# Nanobody designs against an 8-oxo-dGTP diphosphatase

The target is an 8-oxo-dGTP diphosphatase from unclassified Candidatus Omnitrophota: MKPHLDVVAGLIKQGDKILISQRKENDTFGLLWEFPGGKIEEGESLEEALKREIKEELGVEIKSKKLIHTFEDETEKLKITVYLLEGEITKGKLQALECNNFAMVSLEKLKEFELAPVDKKILHFLQCNYKATPPEEN

The starting nanobody, numbered sequentially along its chain, is: QVQLVQSGGGLVQAGGSLRLSCAASVRIALVLRMGWYRQAPGKQRELVADITISGNTNYADSGKGRFTISRDNAKNTVYLQMNRLKPEDTAVYYCHALVNGVGRVSAWGQGTQVTVSS

The predicted pose of the binder on its target:
Amino acid sequence: MKPHLDVVAGLIKQGDKILISQRKENDTFGLLWEFPGGKIEEGESLEEALKREIKEELGVEIKSKKLIHTFEDETEKLKITVYLLEGEITKGKLQALECNNFAMVSLEKLKEFELAPVDKKILHFLQCNYKATPPEEN
Amino acid sequence: QVQLVQSGGGLVQAGGSLRLSCAASVRIALVLRMGWYRQAPGKQRELVADITISGNTNYADSGKGRFTISRDNAKNTVYLQMNRLKPEDTAVYYCHALVNGVGRVSAWGQGTQVTVSS
Repeated sequence: MKPHLDVVAGLIKQGDKILISQRKENDTFGLLWEFPGGKIEEGESLEEALKREIKEELGVEIKSKKLIHTFEDETEKLKITVYLLEGEITKGKLQALECNNFAMVSLEKLKEFELAPVDKKILHFLQCNYKATPPEEN
Repeated sequence: QVQLVQSGGGLVQAGGSLRLSCAASVRIALVLRMGWYRQAPGKQRELVADITISGNTNYADSGKGRFTISRDNAKNTVYLQMNRLKPEDTAVYYCHALVNGVGRVSAWGQGTQVTVSS
């Protein structure tokens, strides 16, 4: 029976832009892009794990919001469940601390990036279920 | 403390069906992943099926195509429908839940005997 890993990922928004990060070259799926996040550590809630991972990888504080959806992925050695949380940046300036790069991109432009396998599932879900931001009311 | 109360199980003839239930003491919306493990005499406990808070299901090969896991949010309950049962399915079935609370908590049910006679 393969081990089962629980991972958090953030749909972190600023306006109509979504934060993505690029994995380091020597990591699994190196240089592919992902919704930032990581392994949930022992004793952490989903919200605590996301805050920690974003701070460590990108140097900013976030406010976690609701759990949006879960996604499954599997390698020959490992089964993975990804918990996608909504969030927004509250403090700090983005820095590539534990990743190769980052980008703030619209949902439409996400398909132009080479995403890791589970992140392609996330993108597909968002394209099917995520409503565009309504026009500003003036 | 999360409590899991199991029901269902019992003795059934090969080819028959059983439905296992597992009710959680917390709202099921806090249950990140919930499912069933089983342990036959002399064997290690193995995953049978689980379901995530978003409804994504996972099945072990031994029950794939015969077992269906589902959740009922109104009743805070997860069900395992087991069809076309075989003597090899005889085991104690344990409900398991992973809960997002103050920290993340794992809970186990008391166990339910399933016996499949030939």

All structures and binding effects described here are computed, and none has been measured.

## CDR2 and CDR3 along the target's sheet

The first design changes the nanobody's Thr52 to Asp in CDR2 and Gly103 to Ala in CDR3, and is predicted to destabilize the complex. Thr52 hydrogen-bonds to the target's Thr70, while Gly103 only grazes the target loop from Gly43 to Ser45. The variant cannot be placed reliably. Asp may be unwelcome near the target's acidic Glu72, but either change could be responsible, and neither is kept.

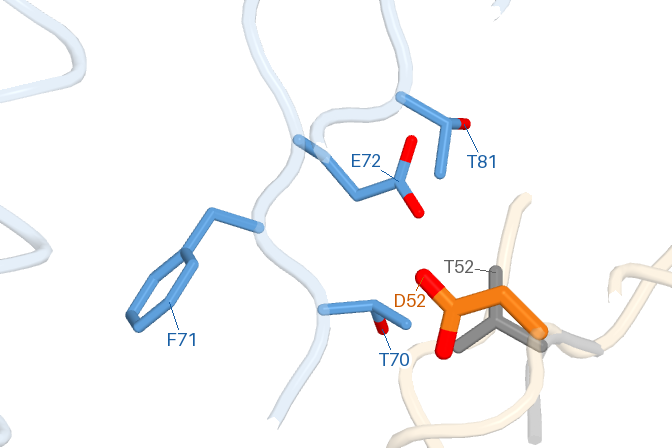
Thr52 to Asp, overlaid on the parent pose near target Thr70 and Glu72, with the old side chain gray, the new one orange and target residues blue. Each close-up shows one of several predicted models, with close polar atoms joined by dashes; the text follows the consensus of the predictions, so the two can differ.

Asn56 to Ser in CDR2, together with Leu98 to Ile in CDR3, is also predicted to destabilize the complex. Asn56 hydrogen-bonds to the side chain and backbone of the target's Thr70 and rests against Glu72, whereas Leu98 brushes Asp6 and Tyr83. Serine may be too short to replace the amide, though with paired changes and an uncertain pose the cause stays open.

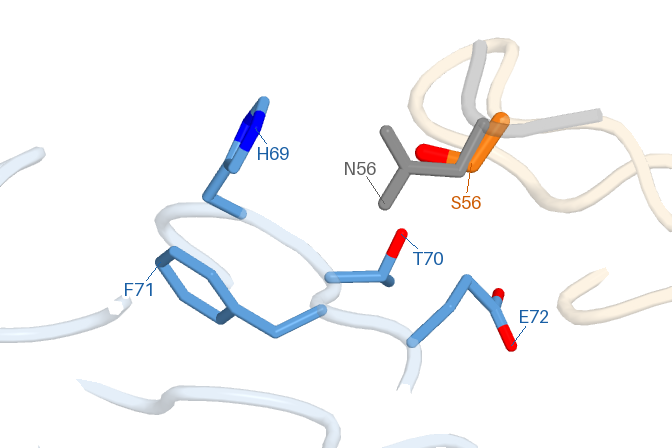
Asn56 to Ser beside target His69, Thr70 and Glu72.

Leu98 to Asn, alone, is predicted to destabilize the complex and is dropped. The leucine's faint contact with the target's Asp6 and Tyr83 hardly explains why no dependable pose emerges. Its hydrophobic side chain may instead support the nanobody's own loops.

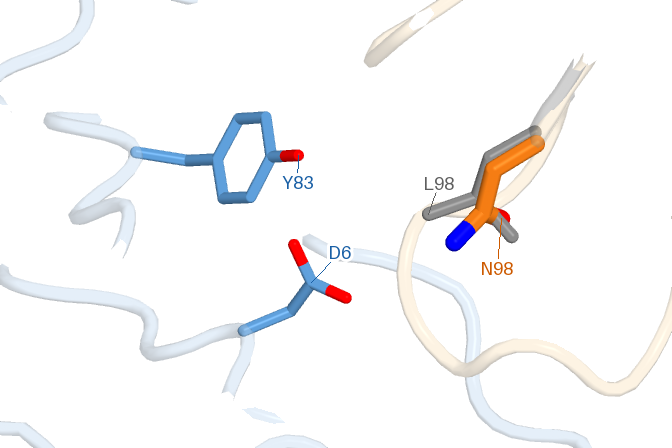
Leu98 to Asn, overlaid on the parent pose near target Asp6 and Tyr83.

## CDR1 facing Asp6 and Tyr83

Changing Leu32 to Gly and Arg33 to Leu is predicted to destabilize the complex. Leu32 lies against the target's Leu46 and Tyr83, bridging a helix and a strand. Arg33 forms a salt bridge with Asp6 and both stacks against and hydrogen-bonds to His4. The design gives up hydrophobic bulk and a positive charge at once, and its placement is uncertain, so their shares of the loss cannot be separated.

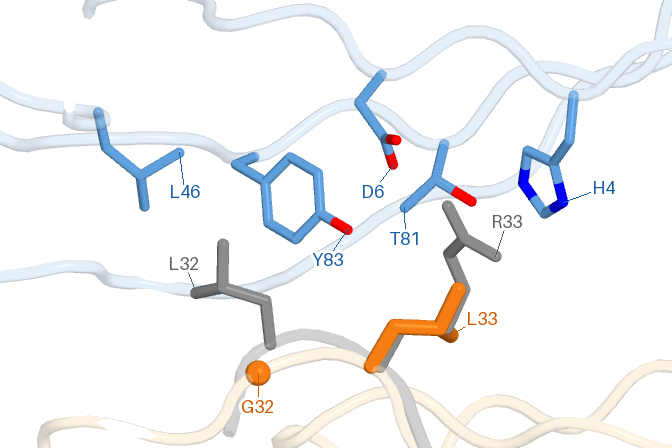
Leu32 to Gly and Arg33 to Leu, overlaid on the parent pose near target His4, Asp6, Leu46 and Tyr83.

With only Arg33 to Gly, the prediction is again a destabilized complex. Glycine has no side chain to reach the target's His4 or pair with Asp6, and the model finds no convincing arrangement. The arginine therefore appears to matter in its own right, and it stays.

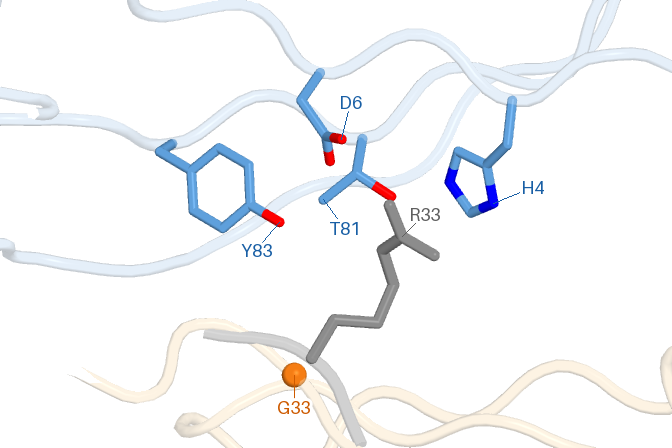
Arg33 to Gly, overlaid on the parent pose near target His4 and Asp6.

## Polar contacts at the helix and Lys79

Asn100 to Phe in CDR3 is predicted to destabilize the complex. Asn100 sits against the target's Leu46, hydrogen-bonding to its backbone and to Glu47 at the start of the helix. Exposed backbone groups at a helix end suit a small polar partner. A phenyl ring cannot make those bonds, which may be why the pose becomes unreliable.

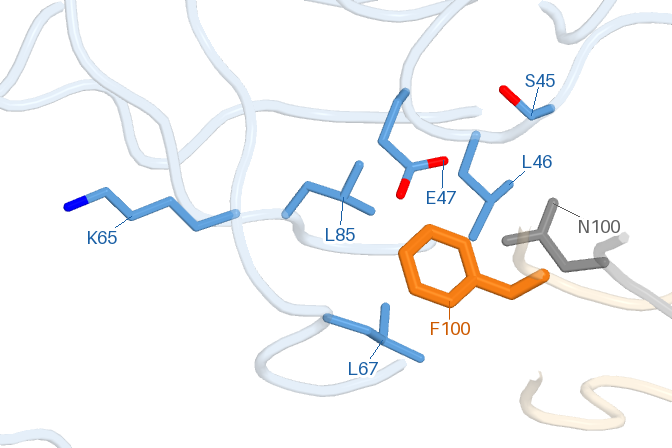
Asn100 to Phe beside target Ser45, Leu46 and Glu47.

A destabilized complex is also predicted for Asn58 to Glu in CDR2. Asn58 leans on the target's Lys79 and hydrogen-bonds to it. Glutamate could in principle form a salt bridge there, but no trustworthy pose supports one. Its extra length, or repulsion from the target's nearby Glu74, may outweigh the attraction. The starting nanobody remains the parent sequence.

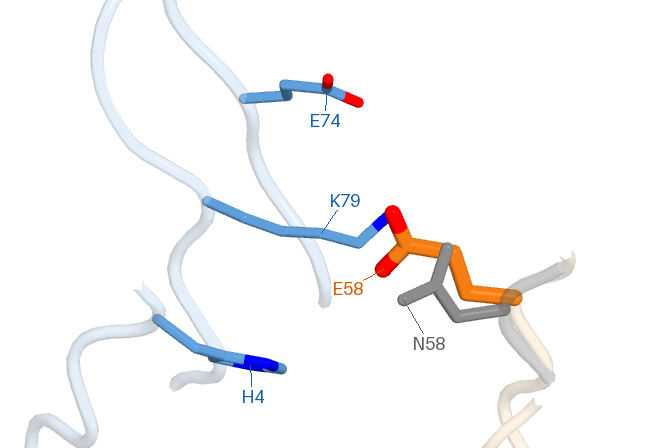
Asn58 to Glu, overlaid on the parent pose near target His4, Glu74 and Lys79.

## The CDR1 loop and the far end of CDR2

Leu30 to Ile in CDR1 is predicted to stabilize the complex, and this design becomes the parent sequence. Neither residue contacts the target consistently, so the effect seems indirect. Arg33 gains a hydrogen bond to the target's Tyr83, and Arg104 gains a backbone-to-backbone one with Gly43, while Asn56 loses its bond to the Thr70 backbone. Isoleucine branches closer to the main chain and may shift how the loop sits.

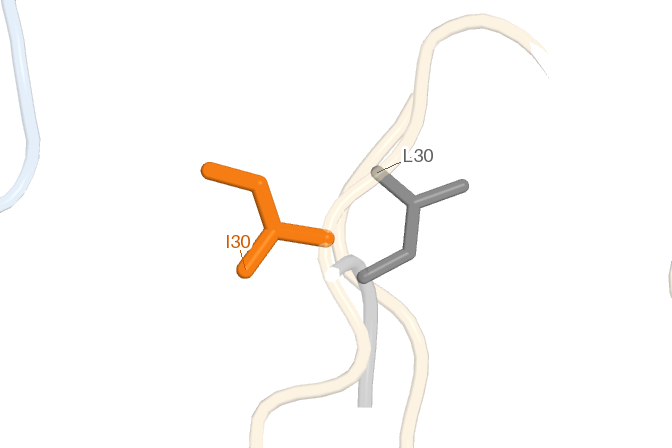
Leu30 to Ile, with no target residue close enough to draw.

Asn58 to Ser leaves the predicted stability about the same. Serine keeps the hydrogen bond to the target's Lys79 but no longer presses against it, and the nanobody's Thr52 settles onto Thr70. A small neutral polar group seems sufficient here, although the parent sequence keeps Asn.

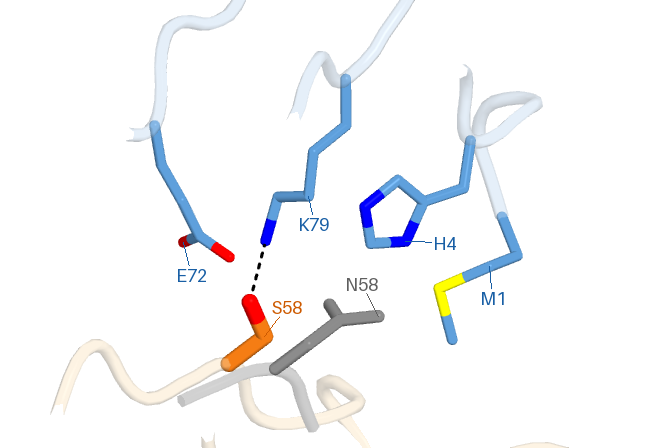
Asn58 to Ser near target Met1, His4, Glu72 and Lys79.

Leu32 to Phe is predicted to destabilize the complex strongly. Leucine nestles against the target's Leu46 and Tyr83, whereas the phenylalanine variant has no clear binding position. Both side chains are hydrophobic, so shape is the likely problem: a broad, rigid ring may not fit.

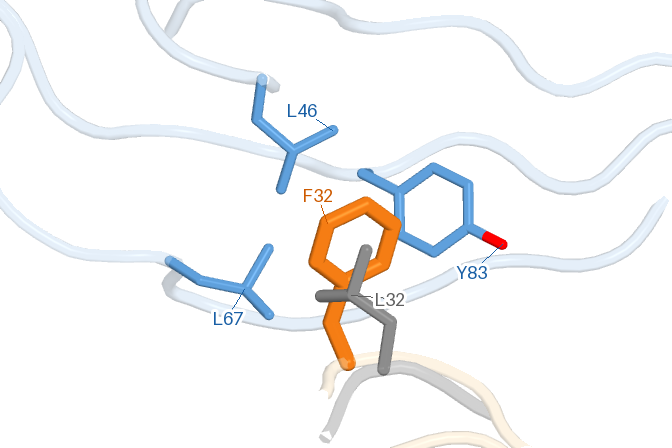
Leu32 to Phe beside target Leu46, Leu67 and Tyr83.

Arg33 to Gly, now in the Ile30 parent sequence, is predicted to destabilize the complex by a wide margin. Here the arginine pairs with the target's Asp6 and hydrogen-bonds to Tyr83. Glycine can do neither, and the pose is again unresolved, reinforcing the view that Arg33 is an anchor.

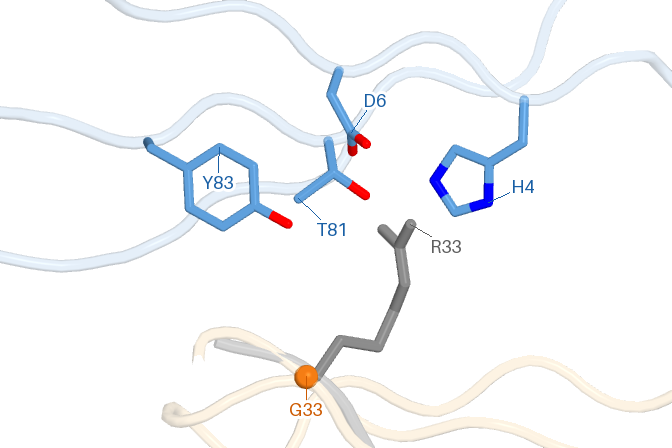
Arg33 to Gly, overlaid on the parent pose near target Asp6 and Tyr83.

Combining Leu32 to Met with Asn58 to Ser is predicted to stabilize the complex, and both changes are carried forward. Met32 keeps the contacts with the target's Leu46 and Tyr83 and extends to Asp6. Ser58 holds the hydrogen bond to Lys79 and touches Met1. Elsewhere, Ile30 meets the target's Leu67, and Asp50 rests on and hydrogen-bonds to His4. Hydrogen bonds are lost from Arg33 to Tyr83, from Thr52 to Thr70 and from Ser54 to the Thr70 backbone.

Since Ser58 alone makes little difference in the same parent, Met32 probably supplies the gain, though the two may cooperate. Its flexible, unbranched chain may adapt to a space that a ring cannot.

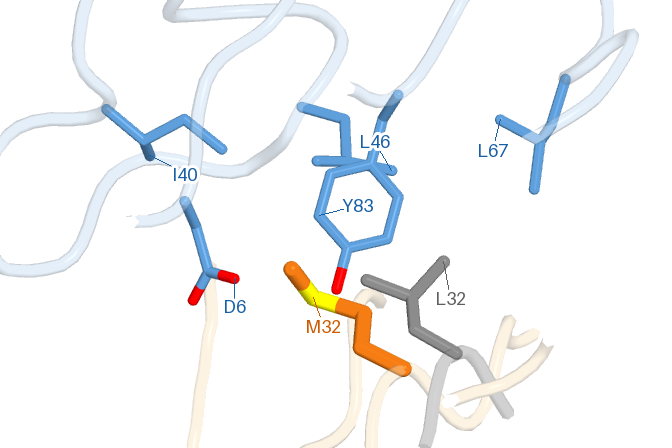
Leu32 to Met beside target Asp6, Leu46 and Tyr83.

## CDR3 at the acidic loop and CDR2 at the sheet

Ile53 to Ser with Gly103 to Phe is predicted to destabilize the complex severely. In this parent sequence, Ile53 in CDR2 lies on the target's Thr70, and Gly103 skims Gly43, Glu44, Ser45 and Glu48. Serine removes nonpolar surface, and phenylalanine could crowd the acidic loop. With no reliable pose, either explanation is possible, and both changes are discarded.

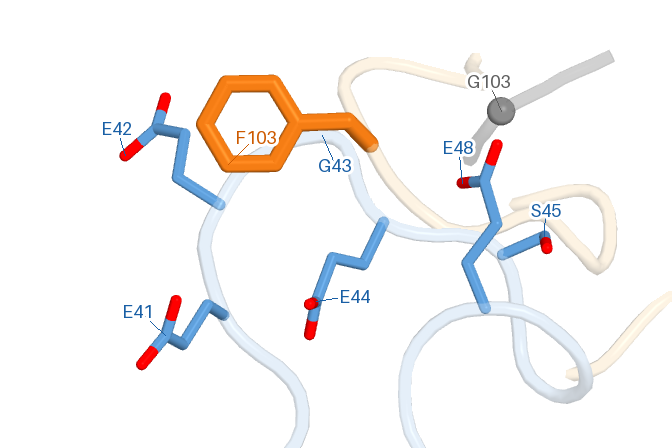
Gly103 to Phe, overlaid on the parent pose near target Gly43, Glu44, Ser45 and Glu48.

Arg104 to Val in CDR3 is predicted to stabilize the complex, giving a new parent sequence. Arg104 forms a salt bridge with the target's Asp6, touches Ile40 and makes a backbone hydrogen bond with Gly43. Val104 instead bonds backbone to backbone with Glu44 and sits against Ser45 and Leu46. Met32 loses its contact with Asp6, and Asp50 lets go of His4. Compact packing at the start of the helix seems worth more than this salt bridge, perhaps because Arg33 already pairs with Asp6.

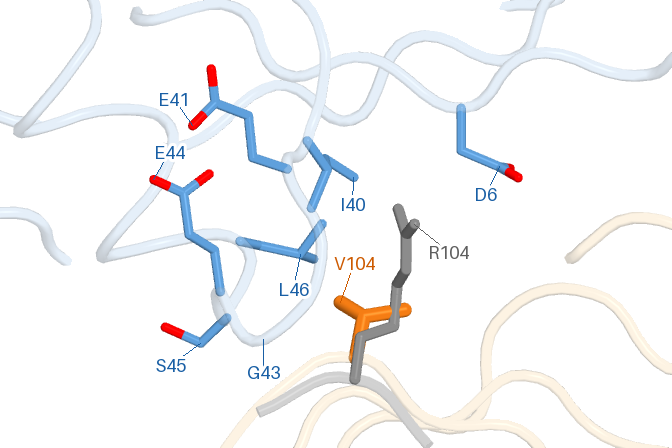
Arg104 to Val near target Asp6, Ile40, Glu44, Ser45 and Leu46.

For Ser54 to His in CDR2, the complex is predicted to be greatly destabilized. Ser54 by now hydrogen-bonds to the target's Glu72. Histidine can also donate a hydrogen bond, but the variant finds no settled position, possibly because the ring is too large so close to the strand. Serine stays.

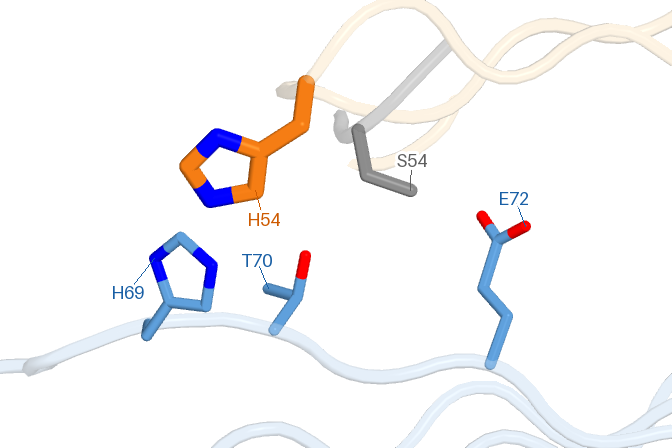
Ser54 to His beside target His69, Thr70 and Glu72.

Thr57 to Asp in CDR2 has essentially no predicted effect on stability and is not adopted. Thr57 hydrogen-bonds to the target's Lys79 through its backbone. Asp57 only brushes that lysine and forms no salt bridge, while the nanobody's Ala60 picks up a contact with Met1. The small loss and gain may offset each other.

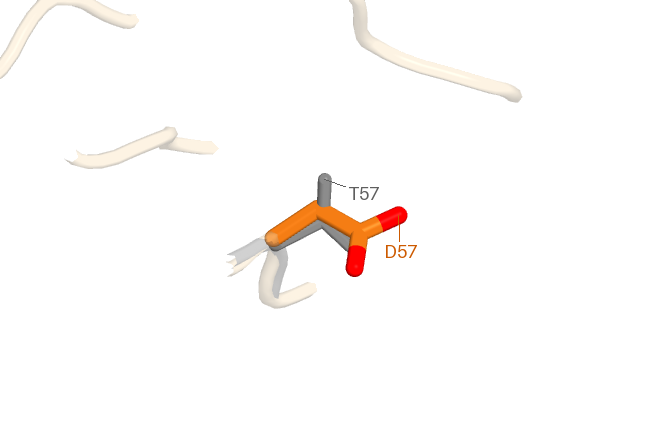
Thr57 to Asp, with no target residue close enough to draw.

## The interface as a whole

The best design carries Leu30 to Ile, Leu32 to Met, Asn58 to Ser and Arg104 to Val. It is predicted to form a much more stable complex than the starting nanobody, and its interface is modelled with confidence.

Its sequence is: QVQLVQSGGGLVQAGGSLRLSCAASVRIAIVMRMGWYRQAPGKQRELVADITISGNTSYADSGKGRFTISRDNAKNTVYLQMNRLKPEDTAVYYCHALVNGVGVVSAWGQGTQVTVSS

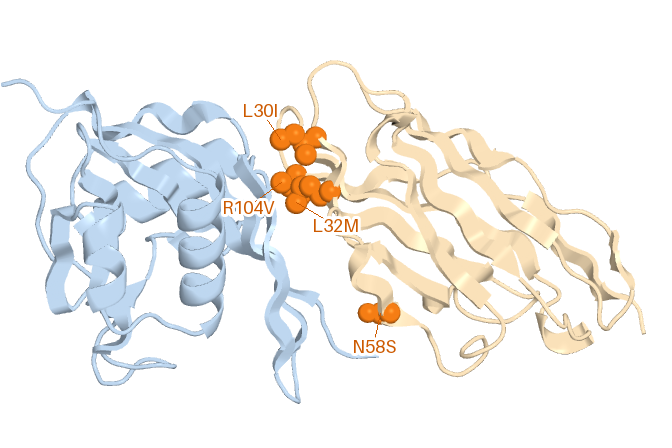
The whole final complex, with the target pale blue, the nanobody pale orange and side chains that differ from the start as orange spheres.

The predictions favor a hydrophobic cluster around the target's Leu46, Tyr83 and Leu67, supplied by flexible Met32, compact Val104 and Ile30. Beside it, they favor Arg33 pairing with the target's Asp6 and lying against His4, and Asn100 hydrogen-bonding to the start of the helix at Leu46 and Glu47.

Along CDR2, the predictions favor small, neutral polar side chains. Thr52 and Ser54 bond to the target's Glu72, while Asn56, the Thr57 backbone and Ser58 engage Lys79, with Asn serving about as well at 58. Ile53 covers the target's Thr70, and Ser58 and framework Leu47 meet Met1.

The changes to avoid are rings at nanobody positions 32, 54 and 100, loss of Arg33, Asn at 98 and Glu at 58. Keeping Gly103 is prudent, although it is never changed alone. Acids placed near the target's Lys79 bring no predicted gain, and at 104 a close nonpolar fit is favored over another salt bridge to Asp6.